# Antibody side chains at the surface of a KilAC domain protein

The target was a phage antirepressor KilAC domain-containing protein from Pseudomonadota.

Target sequence: FVDRYCTASGSMSFRQVAKLLKAKEPDLRLFLLENDIMYRLGGTMTPRHQHIDAGRFEVKTGTSVTSNHAFSQARFTAKGVRWIGGLWAEHISRGQVA

Starting antibody Fv, with its heavy (HC) and light (LC) chains each numbered sequentially: VH: EVQLQQSGPELVKPGASVKISCKASGYDFTRYKIHWVKQSHGKSLEWVGYTNAFIGSTGYNQKFKSKATLTLDNSSRTAYMELRSLTSEDSAVYYCVRQDYDIGSRLWDYWGQGTTLTVSS VL: DIKMTQSPSSMYASLGERVTITCKASQGINGYLSWFQQKPGKSPKTLIYRASNLADGVPSRFSGSGSGQDYSLTISSLEYEDMGIYYCLQTLQYPYTFGAGTKLELK

Here is the predicted structure of the unmutated complex.
């Protein structure tokens, strides 16, 4: 299922994942940081290496054309989206039980 | 009712290893992080690292990465810290502490009672 | 690593006095700051999380404030049971780092 959504682009950005999960971006960001899936490197959300090794993320790097600054951008692979989606669903389910 | 019960004090010789346990009760162990804290000479506190039972991961303060191994056992609801190649500098009280799962709170709500480690020749 | 500078290292205060302890981070930490109290021979006890939230069971005379790099713990009217060592901790990013502590003693 997720593979079909990723086939056109090969991977998804954070914003695309948030839209897919119907999650508010600040909440999903905190979730990823809180559960040690990502961390901030110089202010940039960066996957922890073990999750890159597991094939859940790919990191795109380069230099901004307009600012001439180096950047690093994490993309979510189809495997990563399935994994994050499952964790997010579990998180929402437990947080909404009264 | 939430409790973190740590193993008892240890007196060991330099070069040995020790495994400190932190047994959790009264909550769903699989939802929470457990952090480990070293307190030297009853004063300075240092964060050693964590175990995250929710995603099955660990992380370390780089200072302790070659010294400590953090593990967990879901079936016994126990977190472990093994300290190896002990020296007198490892003598301290070690705490486990639970981090609440509410996103963004970073609340350390329940502390273990502490485990005193004494390394002497 | 984010360095936490806690002040003062020790202080004397009288019962009923207003006490303020400060903690300065080497960079902004966006309110990811906790305060702990430790009495001799005991585990630390969480007083404040996220700069200003009172943990369950903590008396209302304790409060936290601050933003950016600068944070304070205030005891509005000191009681005998408030003696001990107080620590701040930044929880913005790993490694989490503590202040060196403030020992609070009766005058």
């Amino acid at each position: 299922f997720v593979d079909r959504y990723c086939t056109a682009s090969g991977s998804m950005s954070f914003r695309q994942v948030a839209k897919l999960l119907k999650a508010k971006e600040p909440d999903l960001r905190l979730f990823l940081l809180e559960n040690d899936i990502m961390y901030r490197l110089g202010g940039t959300m960066t996957p922890r290496h073990q999750h890159i090794d597991a094939g859940r993320f790919e990191v795109k790097t380069g230099t901004s054309v307009t600012s001439n600054h180096a950047f690093s951008q994490a993309r979510f692979t189809a495997k990563g989206v399935r994994w994050i989606g499952g964790l997010w669903a579990e998180h929402i389910s437990r947080g909404q039980v009264a | 009712e939430v409790q973190l019960q740590q193993s008892g004090p240890e007196l060991v010789k330099p070069g040995a290893s020790v495994k400190i346990s932190c047994k959790a009760s009264g909550y769903d162990f699989t939802r929470y992080k457990i952090h480990w804290v070293k307190q030297s000479h009853g004063k300075s506190l240092e964060w050693v690292g964590y175990t995250n039972a929710f995603i099955g991961s660990t992380g370390y303060n780089q200072k302790f990465k070659s010294k400590a191994t953090l593990t967990l056992d879901n079936s016994s609801r126990t977190a472990y810290m093994e300290l190896r190649s002990l020296t007198s500098e490892d003598s301290a009280v070690y705490y486990c502490v639970r981090q609440d799962y509410d996103i963004g709170s970073r609340l350390w709500d329940y502390w273990g009672q502490g485990t005193t480690l004494t390394v002497s020749s | 690593d984010i360095k936490m500078t806690q002040s003062p290292s020790s202080m004397y205060a009288s019962l009923g006095e207003r006490v303020t302890i400060t903690c300065k981070a080497s960079q902004g930490i966006n309110g990811y700051l906790s305060w702990f109290q430790q009495k001799p021979g005991k585990s630390p006890k969480t007083l404040i999380y996220r700069a200003s939230n009172l943990a369950d069971g903590v008396p209302s005379r304790f409060s936290g404030s601050g933003s950016g790099q600068d944070y304070s713990l205030t005891i509005s009217s000191l009681e005998y049971e408030d003696m001990g060592i107080y620590y701040c901790l930044q929880t913005l990013q790993y490694p989490y780092t503590f202040g060196a502590g403030t020992k609070l003693e009766l005058k």

All structures and binding effects reported here were computed, and none was measured.

## The rim of the interface

The first variant, HC T30->Y with LC Y32->G, ranked about level with the starting design. In CDR-H1, the threonine had only grazed target R94, whereas the tyrosine lay against target E90. In CDR-L1, glycine gave up a marginal contact with target L30. Either both effects were small or they cancelled, and the starting design remained the template, the best design so far.

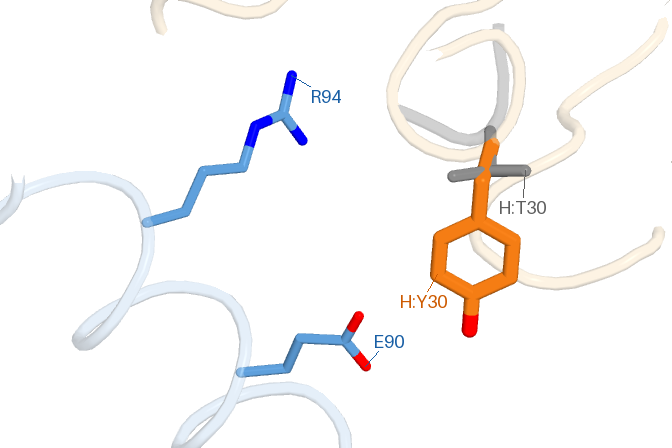
HC T30->Y beside target E90 and R94, with the old side chain in gray, the new one in orange and target residues in blue. The close-ups each come from a single predicted structure, whose polar contacts are dashed; some don't hold up in repeat predictions, and the text doesn't count them.

HC T58->A with HC Y101->R came out ahead in the prediction. Position 58 in CDR-H2 went from brushing target Q50 to forming a backbone hydrogen bond with it. In CDR-H3, the tyrosine had held no stable contact and the arginine only just reached target R94, while HC R106 stopped packing against target E34. The hydrogen bond was a plausible source of the gain, although neither change was tested alone. Both entered the template.

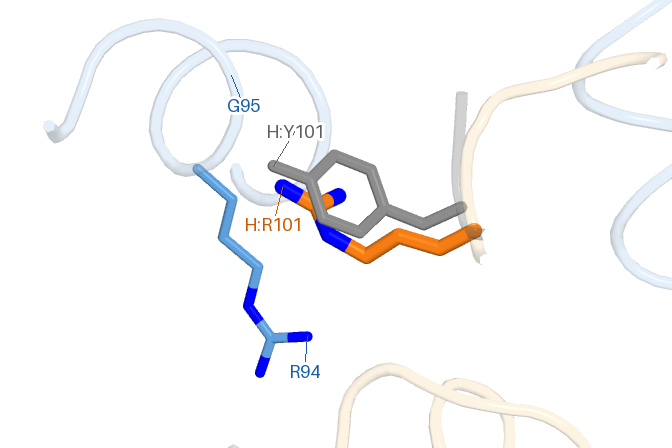
HC Y101->R with target R94 and G95.

## CDR-H2 and CDR-H3 against the target helices

With HC F54->W and HC G104->V, predicted binding was far weaker. The CDR-H2 phenylalanine had nestled among target F31, N35, L87, E90, H91 and R94, and the backbone of the CDR-H3 glycine had hydrogen-bonded to target E34. The variant could not be placed reliably on the target, so crowding by the larger ring was only a possible explanation.

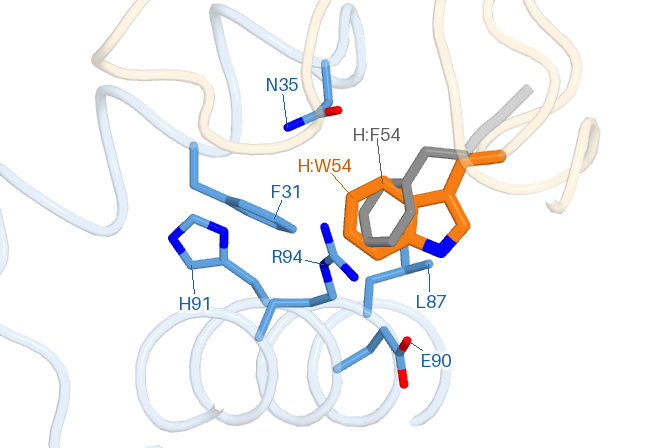
HC F54->W among target F31, N35, L87, E90, H91 and R94.

A variant carrying HC A58->P, HC R101->Y and HC G104->L ranked far lower and gave no trustworthy binding mode. Proline lacks an amide hydrogen and restricts the backbone, which may have disturbed the bond to target Q50. Leucine may likewise have upset the bond from position 104 to target E34. Tyrosine at 101 merely restored the starting residue.

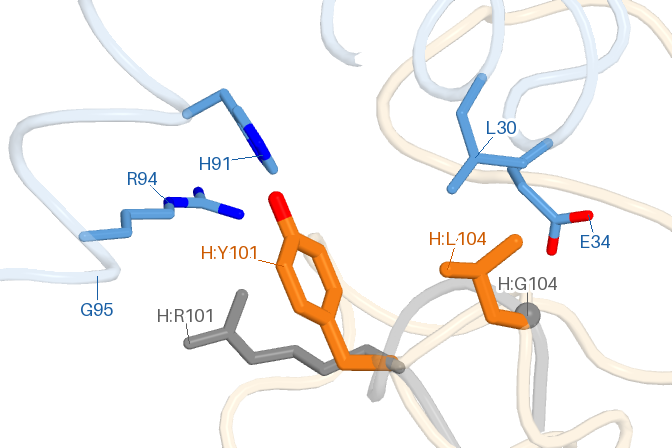
HC R101->Y and HC G104->L, laid onto the template's pose, with target L30, E34, H91, R94 and G95.

Pairing HC I55->W with HC S57->I in CDR-H2 made predicted affinity much lower. Isoleucine 55 had fitted against target N35, I37 and L87, while the serine skimmed target Q50. The new complex was too uncertain to interpret, but tryptophan may have been too bulky for the space that isoleucine occupied.

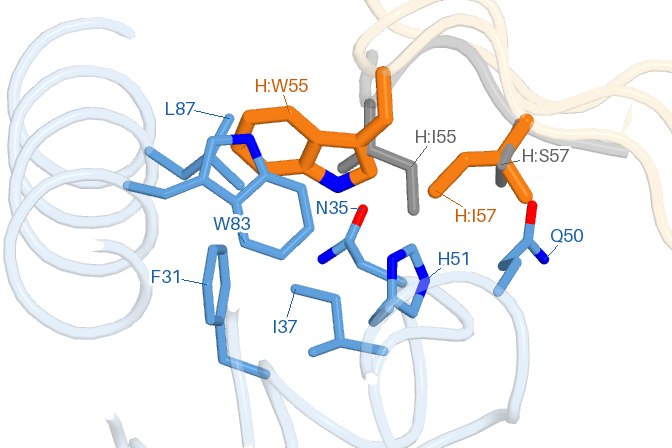
HC I55->W and HC S57->I, superposed on the template's pose, with target F31, N35, I37, Q50, H51, W83 and L87.

HC N52->Q together with HC R106->T ranked far worse. The CDR-H2 asparagine had hydrogen-bonded to target D36 and the backbone of target N35, and the CDR-H3 arginine had formed a salt bridge with target E34. No dependable arrangement emerged for the variant. Glutamine's extra length could have misplaced its amide, and threonine could not supply the positive charge.

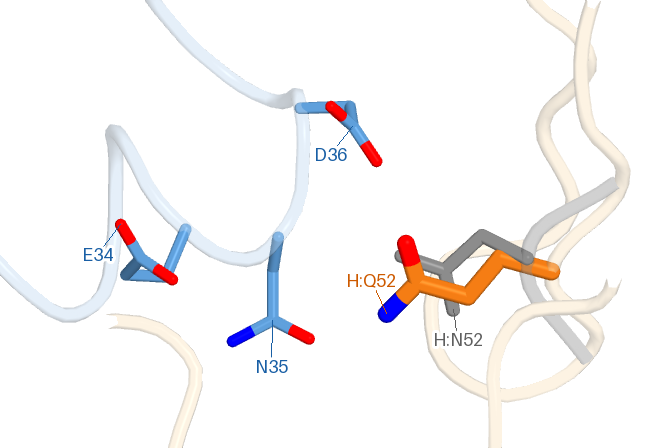
HC N52->Q, laid onto the template's pose, with target E34, N35 and D36.

## CDR-H1 and the patch around target W83

The combination of HC T30->K, HC I55->T and HC D100->R ranked higher and became the template. Where threonine 30 had scarcely reached target R94, lysine packed against it and formed a salt bridge with target E90, at the price of bringing two positive charges close. The smaller residue at 55 exchanged target N35, I37 and L87 for W83. Position 100 in CDR-H3 held no lasting contact before or after.

Elsewhere, HC D28 gained a salt bridge with target R94, and HC Y50 and HC R101 gained hydrogen bonds to target Q50 and N35, respectively. HC R31 left the like-charged target R94, and HC N52 lost its bond to the target N35 backbone. Better charge pairing probably contributed, but no single change could be credited.

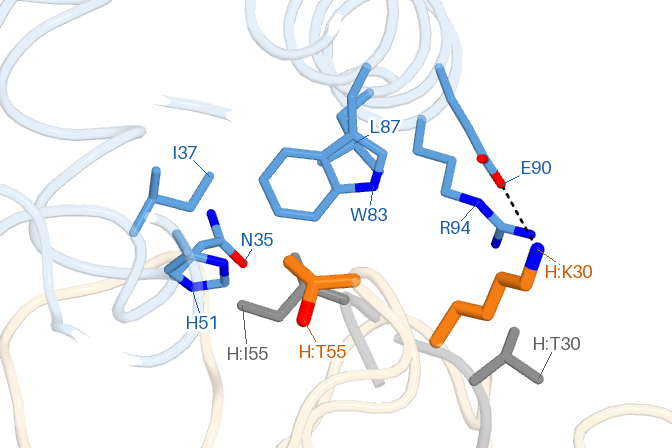
HC I55->T and HC T30->K with target N35, I37, H51, W83, L87, E90 and R94.

Predicted affinity hardly moved with HC S57->T and LC Y94->S. Threonine's added methyl group allowed packing against target H51 and W83, where serine had only skirted H51. In CDR-L3, removing the tyrosine cost a hydrogen bond to target D36 and packing against target D36 and R48. Gain and loss may have balanced, and neither change was kept.

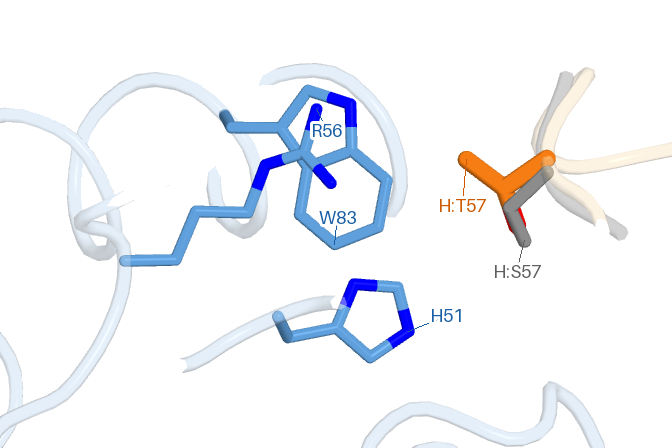
HC S57->T near target H51, R56 and W83.

HC R31->G with HC T55->S also left the ranking about where it was. The CDR-H1 arginine had made only glancing contacts with target R94, G95 and V97, and glycine retained the one with R94. Serine 55 traded packing on target W83 for packing on target I37 and a hydrogen bond to the target N35 backbone. HC N52 and HC S57 gained hydrogen bonds too, perhaps offsetting the loss of the HC K30 salt bridge. The template stood.

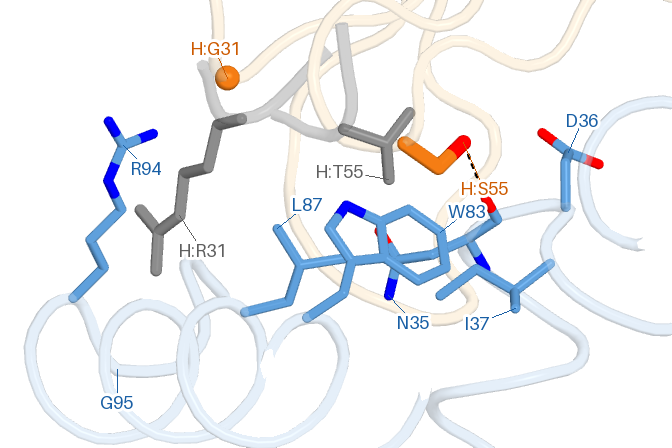
HC T55->S and HC R31->G with target N35, D36, I37, W83, L87, R94 and G95.

The variant with HC K30->R and HC I103->V roughly tied with the template and was not adopted. Arginine reproduced lysine's salt bridge to target E90 and its packing on target R94, suggesting that either long, basic side chain could serve. Shortening residue 103 in CDR-H3 removed only a faint contact with target E34.

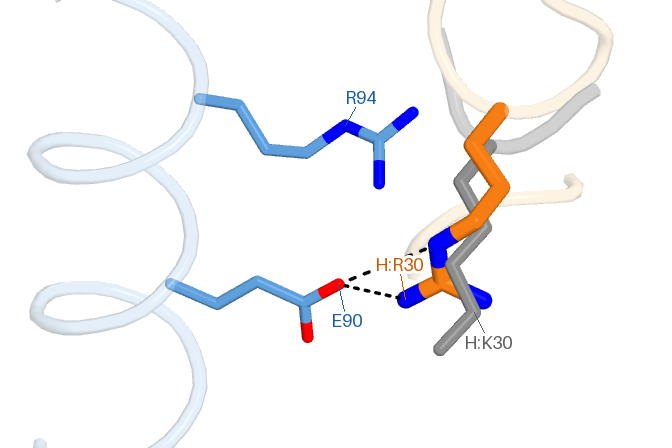
HC K30->R beside target E90 and R94.

## HC position 54 and the CDR-H3 loop

HC F54->Y with HC G104->S came out far behind in the prediction. Tyrosine still lay against target F31 and L87 and added a hydrogen bond to the L87 backbone, but it lost phenylalanine's packing on target E90 and H91. Serine, like glycine, only brushed target E34. The contacts therefore pointed tentatively to the ring's new hydroxyl, which may have pulled it out of a better fit.

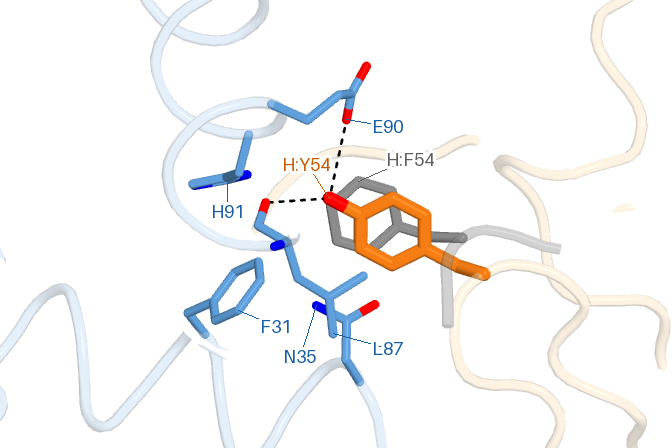
HC F54->Y among target F31, N35, L87, E90 and H91.

For HC G104->E with LC L92->Q, predicted binding was far stronger, and both changes were carried forward. Their own contacts did not explain this: the glutamate lost glycine's slight contact with target E34, and position 92 in CDR-L3 never engaged the target consistently. However, HC R101 now packed on target N35, HC I103 packed on target L30 and L33, and the charge of HC K30 no longer sat close to target R94. An indirect effect on the shape of CDR-H3 was one reasonable inference.

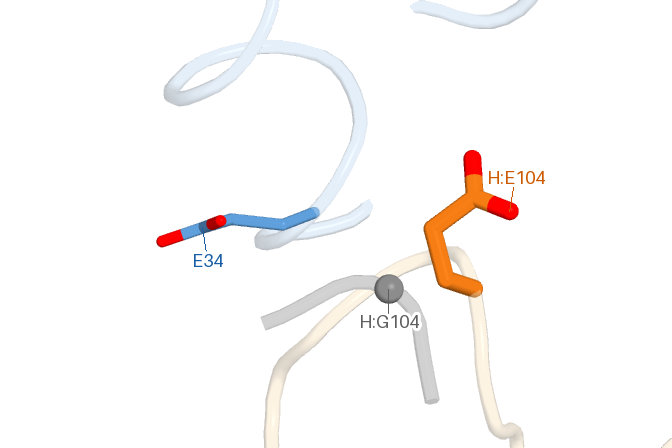
HC G104->E with target E34.

HC Y32->S combined with HC F54->W ranked far below this new template. Position 32 in CDR-H1 made no persistent contact in either form. Tryptophan kept all of phenylalanine's partners and added target N35 and R94, but HC T55 came away from target L87 and HC R101 stopped packing on target N35. The larger ring may have displaced its neighbours, or tyrosine 32 may have supported its loop from within.

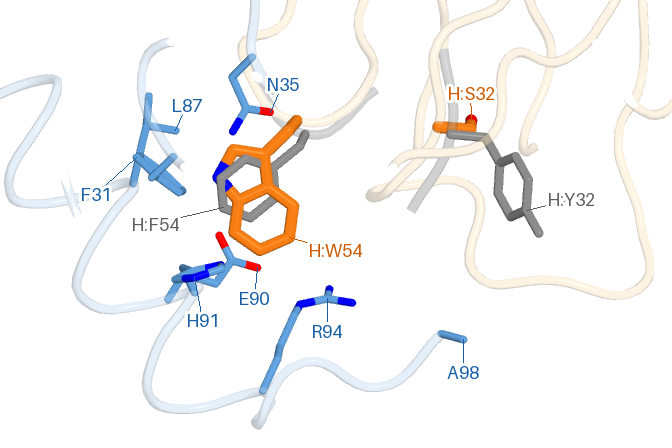
HC F54->W and HC Y32->S with target F31, N35, L87, E90, H91, R94 and A98.

With HC K30->Q, HC Y32->M and HC D102->F, predicted affinity was much lower. Neutral glutamine lost the salt bridge to target E90 and the packing on target R94. Methionine found no steady partner, and phenylalanine 102 in CDR-H3, like the aspartate, merely grazed target E34. Since the bridge had been lost earlier without a net penalty, reduced packing by HC T55, R101 and I103 may also have mattered.

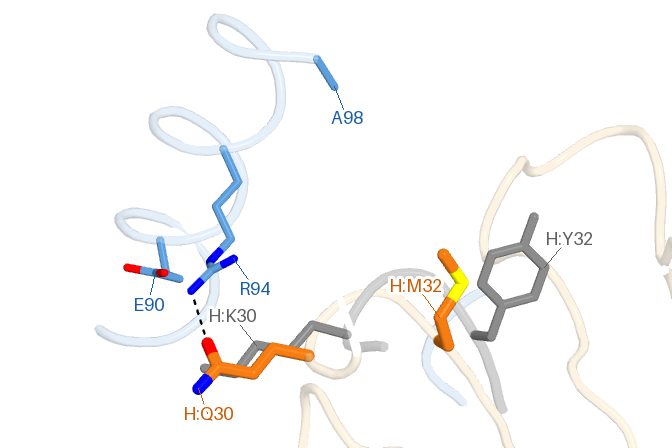
HC K30->Q and HC Y32->M with target E90, R94 and A98.

HC F54->Y with HC R101->P ranked far worse, and its position on the target was unresolved. In the template, phenylalanine had rested on target F31, L87, E90 and H91, while arginine both packed against and hydrogen-bonded to target N35. Proline could not provide that side-chain bond and might have bent the loop, so either change could have been responsible.

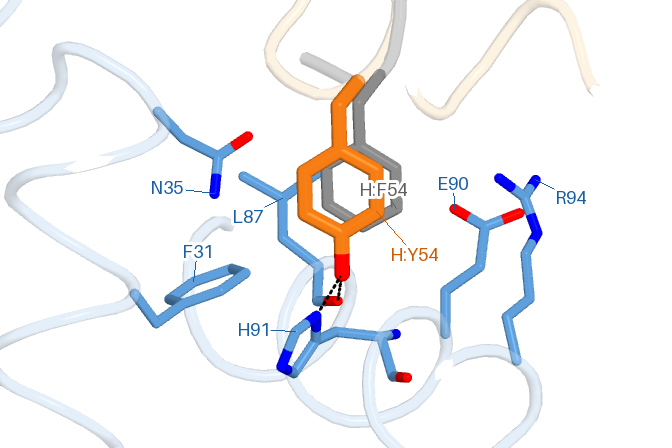
HC F54->Y with target F31, N35, L87, E90, H91 and R94.

Introducing HC R31->L, HC F54->E and HC D102->K gave far weaker predicted binding and no credible complex. Residue 31 had lightly touched target Q96 and V97, and residue 102 had done the same at target E34. Position 54 seemed the likeliest cause, because a negative charge replaced a nonpolar ring beside hydrophobic target F31 and L87 and acidic target E90.

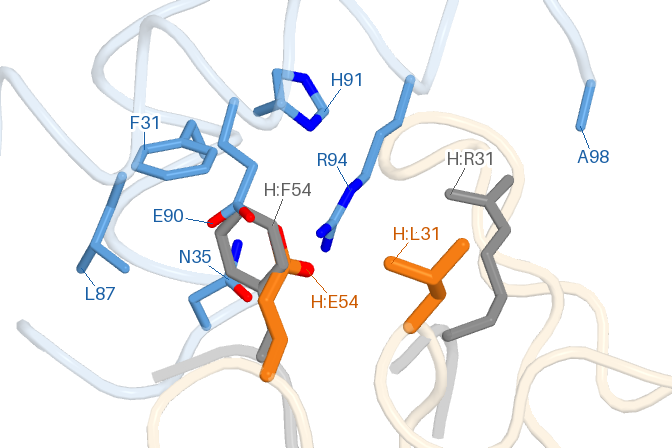
HC F54->E and HC R31->L with target F31, N35, L87, E90, H91, R94 and A98.

## CDR-H2 near target D36, R48 and Q50

HC S57->Y with HC R101->D fell far behind in the prediction. Serine had made only light contact with target H51, R56 and W83, whereas tyrosine packed on target D36, R48 and Q50 and hydrogen-bonded to R48. The short, acidic aspartate lost arginine's hold on target N35. The antibody also shifted, separating HC F54 from target H91, and the tyrosine's new contacts apparently did not compensate.

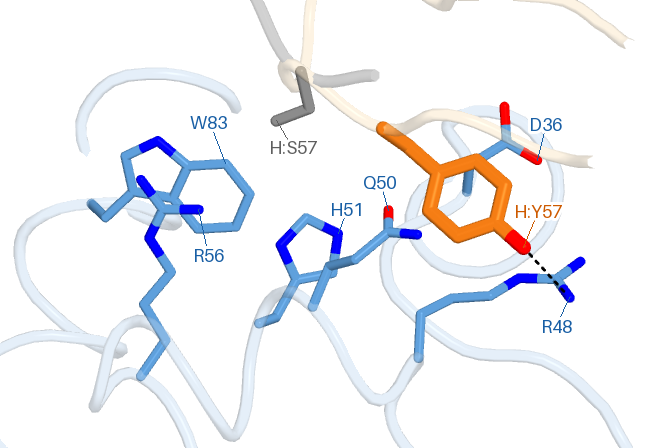
HC S57->Y among target D36, R48, Q50, H51, R56 and W83.

A variant with HC T55->S, HC G59->A and HC D102->E ranked much lower. Serine kept contact with target N35, bonded to its backbone and reached target I37, but gave up target W83 and L87. The faint contact of position 59 moved from target Q50 to R48, and that of position 102 with target E34 disappeared. Nearby, HC Y50 switched hydrogen-bond partners and LC Y94 lost its bond to target D36. Serine 55 had been tolerated in an earlier template, which cast some suspicion on the other two changes.

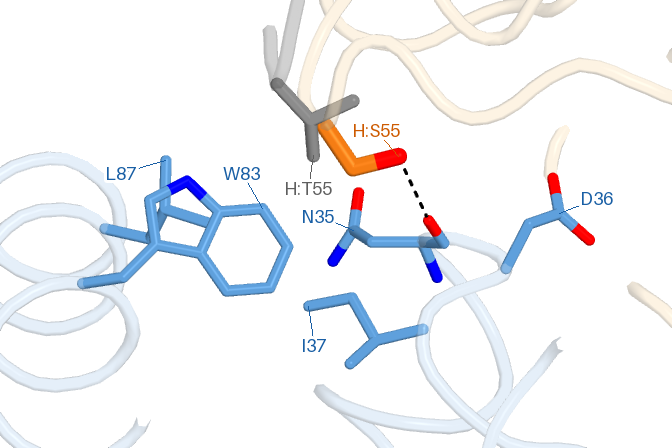
HC T55->S with target N35, D36, I37, W83 and L87.

## The interface as a whole

The best design carried HC T30->K, I55->T, T58->A, D100->R, Y101->R and G104->E, together with LC L92->Q. It ranked far higher than the starting design, and its interface was predicted with confidence.

Final sequence: VH: EVQLQQSGPELVKPGASVKISCKASGYDFKRYKIHWVKQSHGKSLEWVGYTNAFTGSAGYNQKFKSKATLTLDNSSRTAYMELRSLTSEDSAVYYCVRQRRDIESRLWDYWGQGTTLTVSS VL: DIKMTQSPSSMYASLGERVTITCKASQGINGYLSWFQQKPGKSPKTLIYRASNLADGVPSRFSGSGSGQDYSLTISSLEYEDMGIYYCLQTQQYPYTFGAGTKLELK

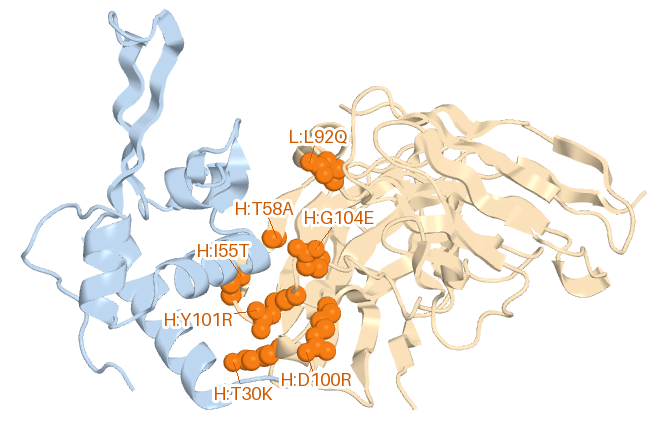
The whole final complex, with the target in pale blue, the antibody in pale orange and side chains that differ from the start as orange spheres.

The predictions favored an interface carried mainly by the heavy chain. Its nonpolar contacts came from phenylalanine at HC 54 against target F31, L87, E90 and H91, a compact threonine at HC 55 against target N35, W83 and L87, and isoleucine at HC 103 against target L30, L33 and E34. Complementary charges surrounded these, with HC D28 facing target R94, a long basic residue at HC 30 facing target E90, and HC K33 facing target D36. Hydrogen bonds ran from HC N52 and R101 to target N35, from HC Y50 and the HC A58 backbone to target Q50, and from the apparently more replaceable LC Y94 to target D36. HC E104 and LC Q92 were favored as a pair despite having no steady contact of their own.

The predictions disfavored every variant that replaced HC F54, Y32 or D102 or removed the arginine at HC 101. They also disfavored those with a large aromatic residue at HC 55 or 57, proline at HC 58, or the joint loss of HC N52 and R106. Because these changes always came with others, each warning remained an inference, best supported at HC 54, where neither a larger ring nor an added hydrogen bond produced a higher-ranking variant.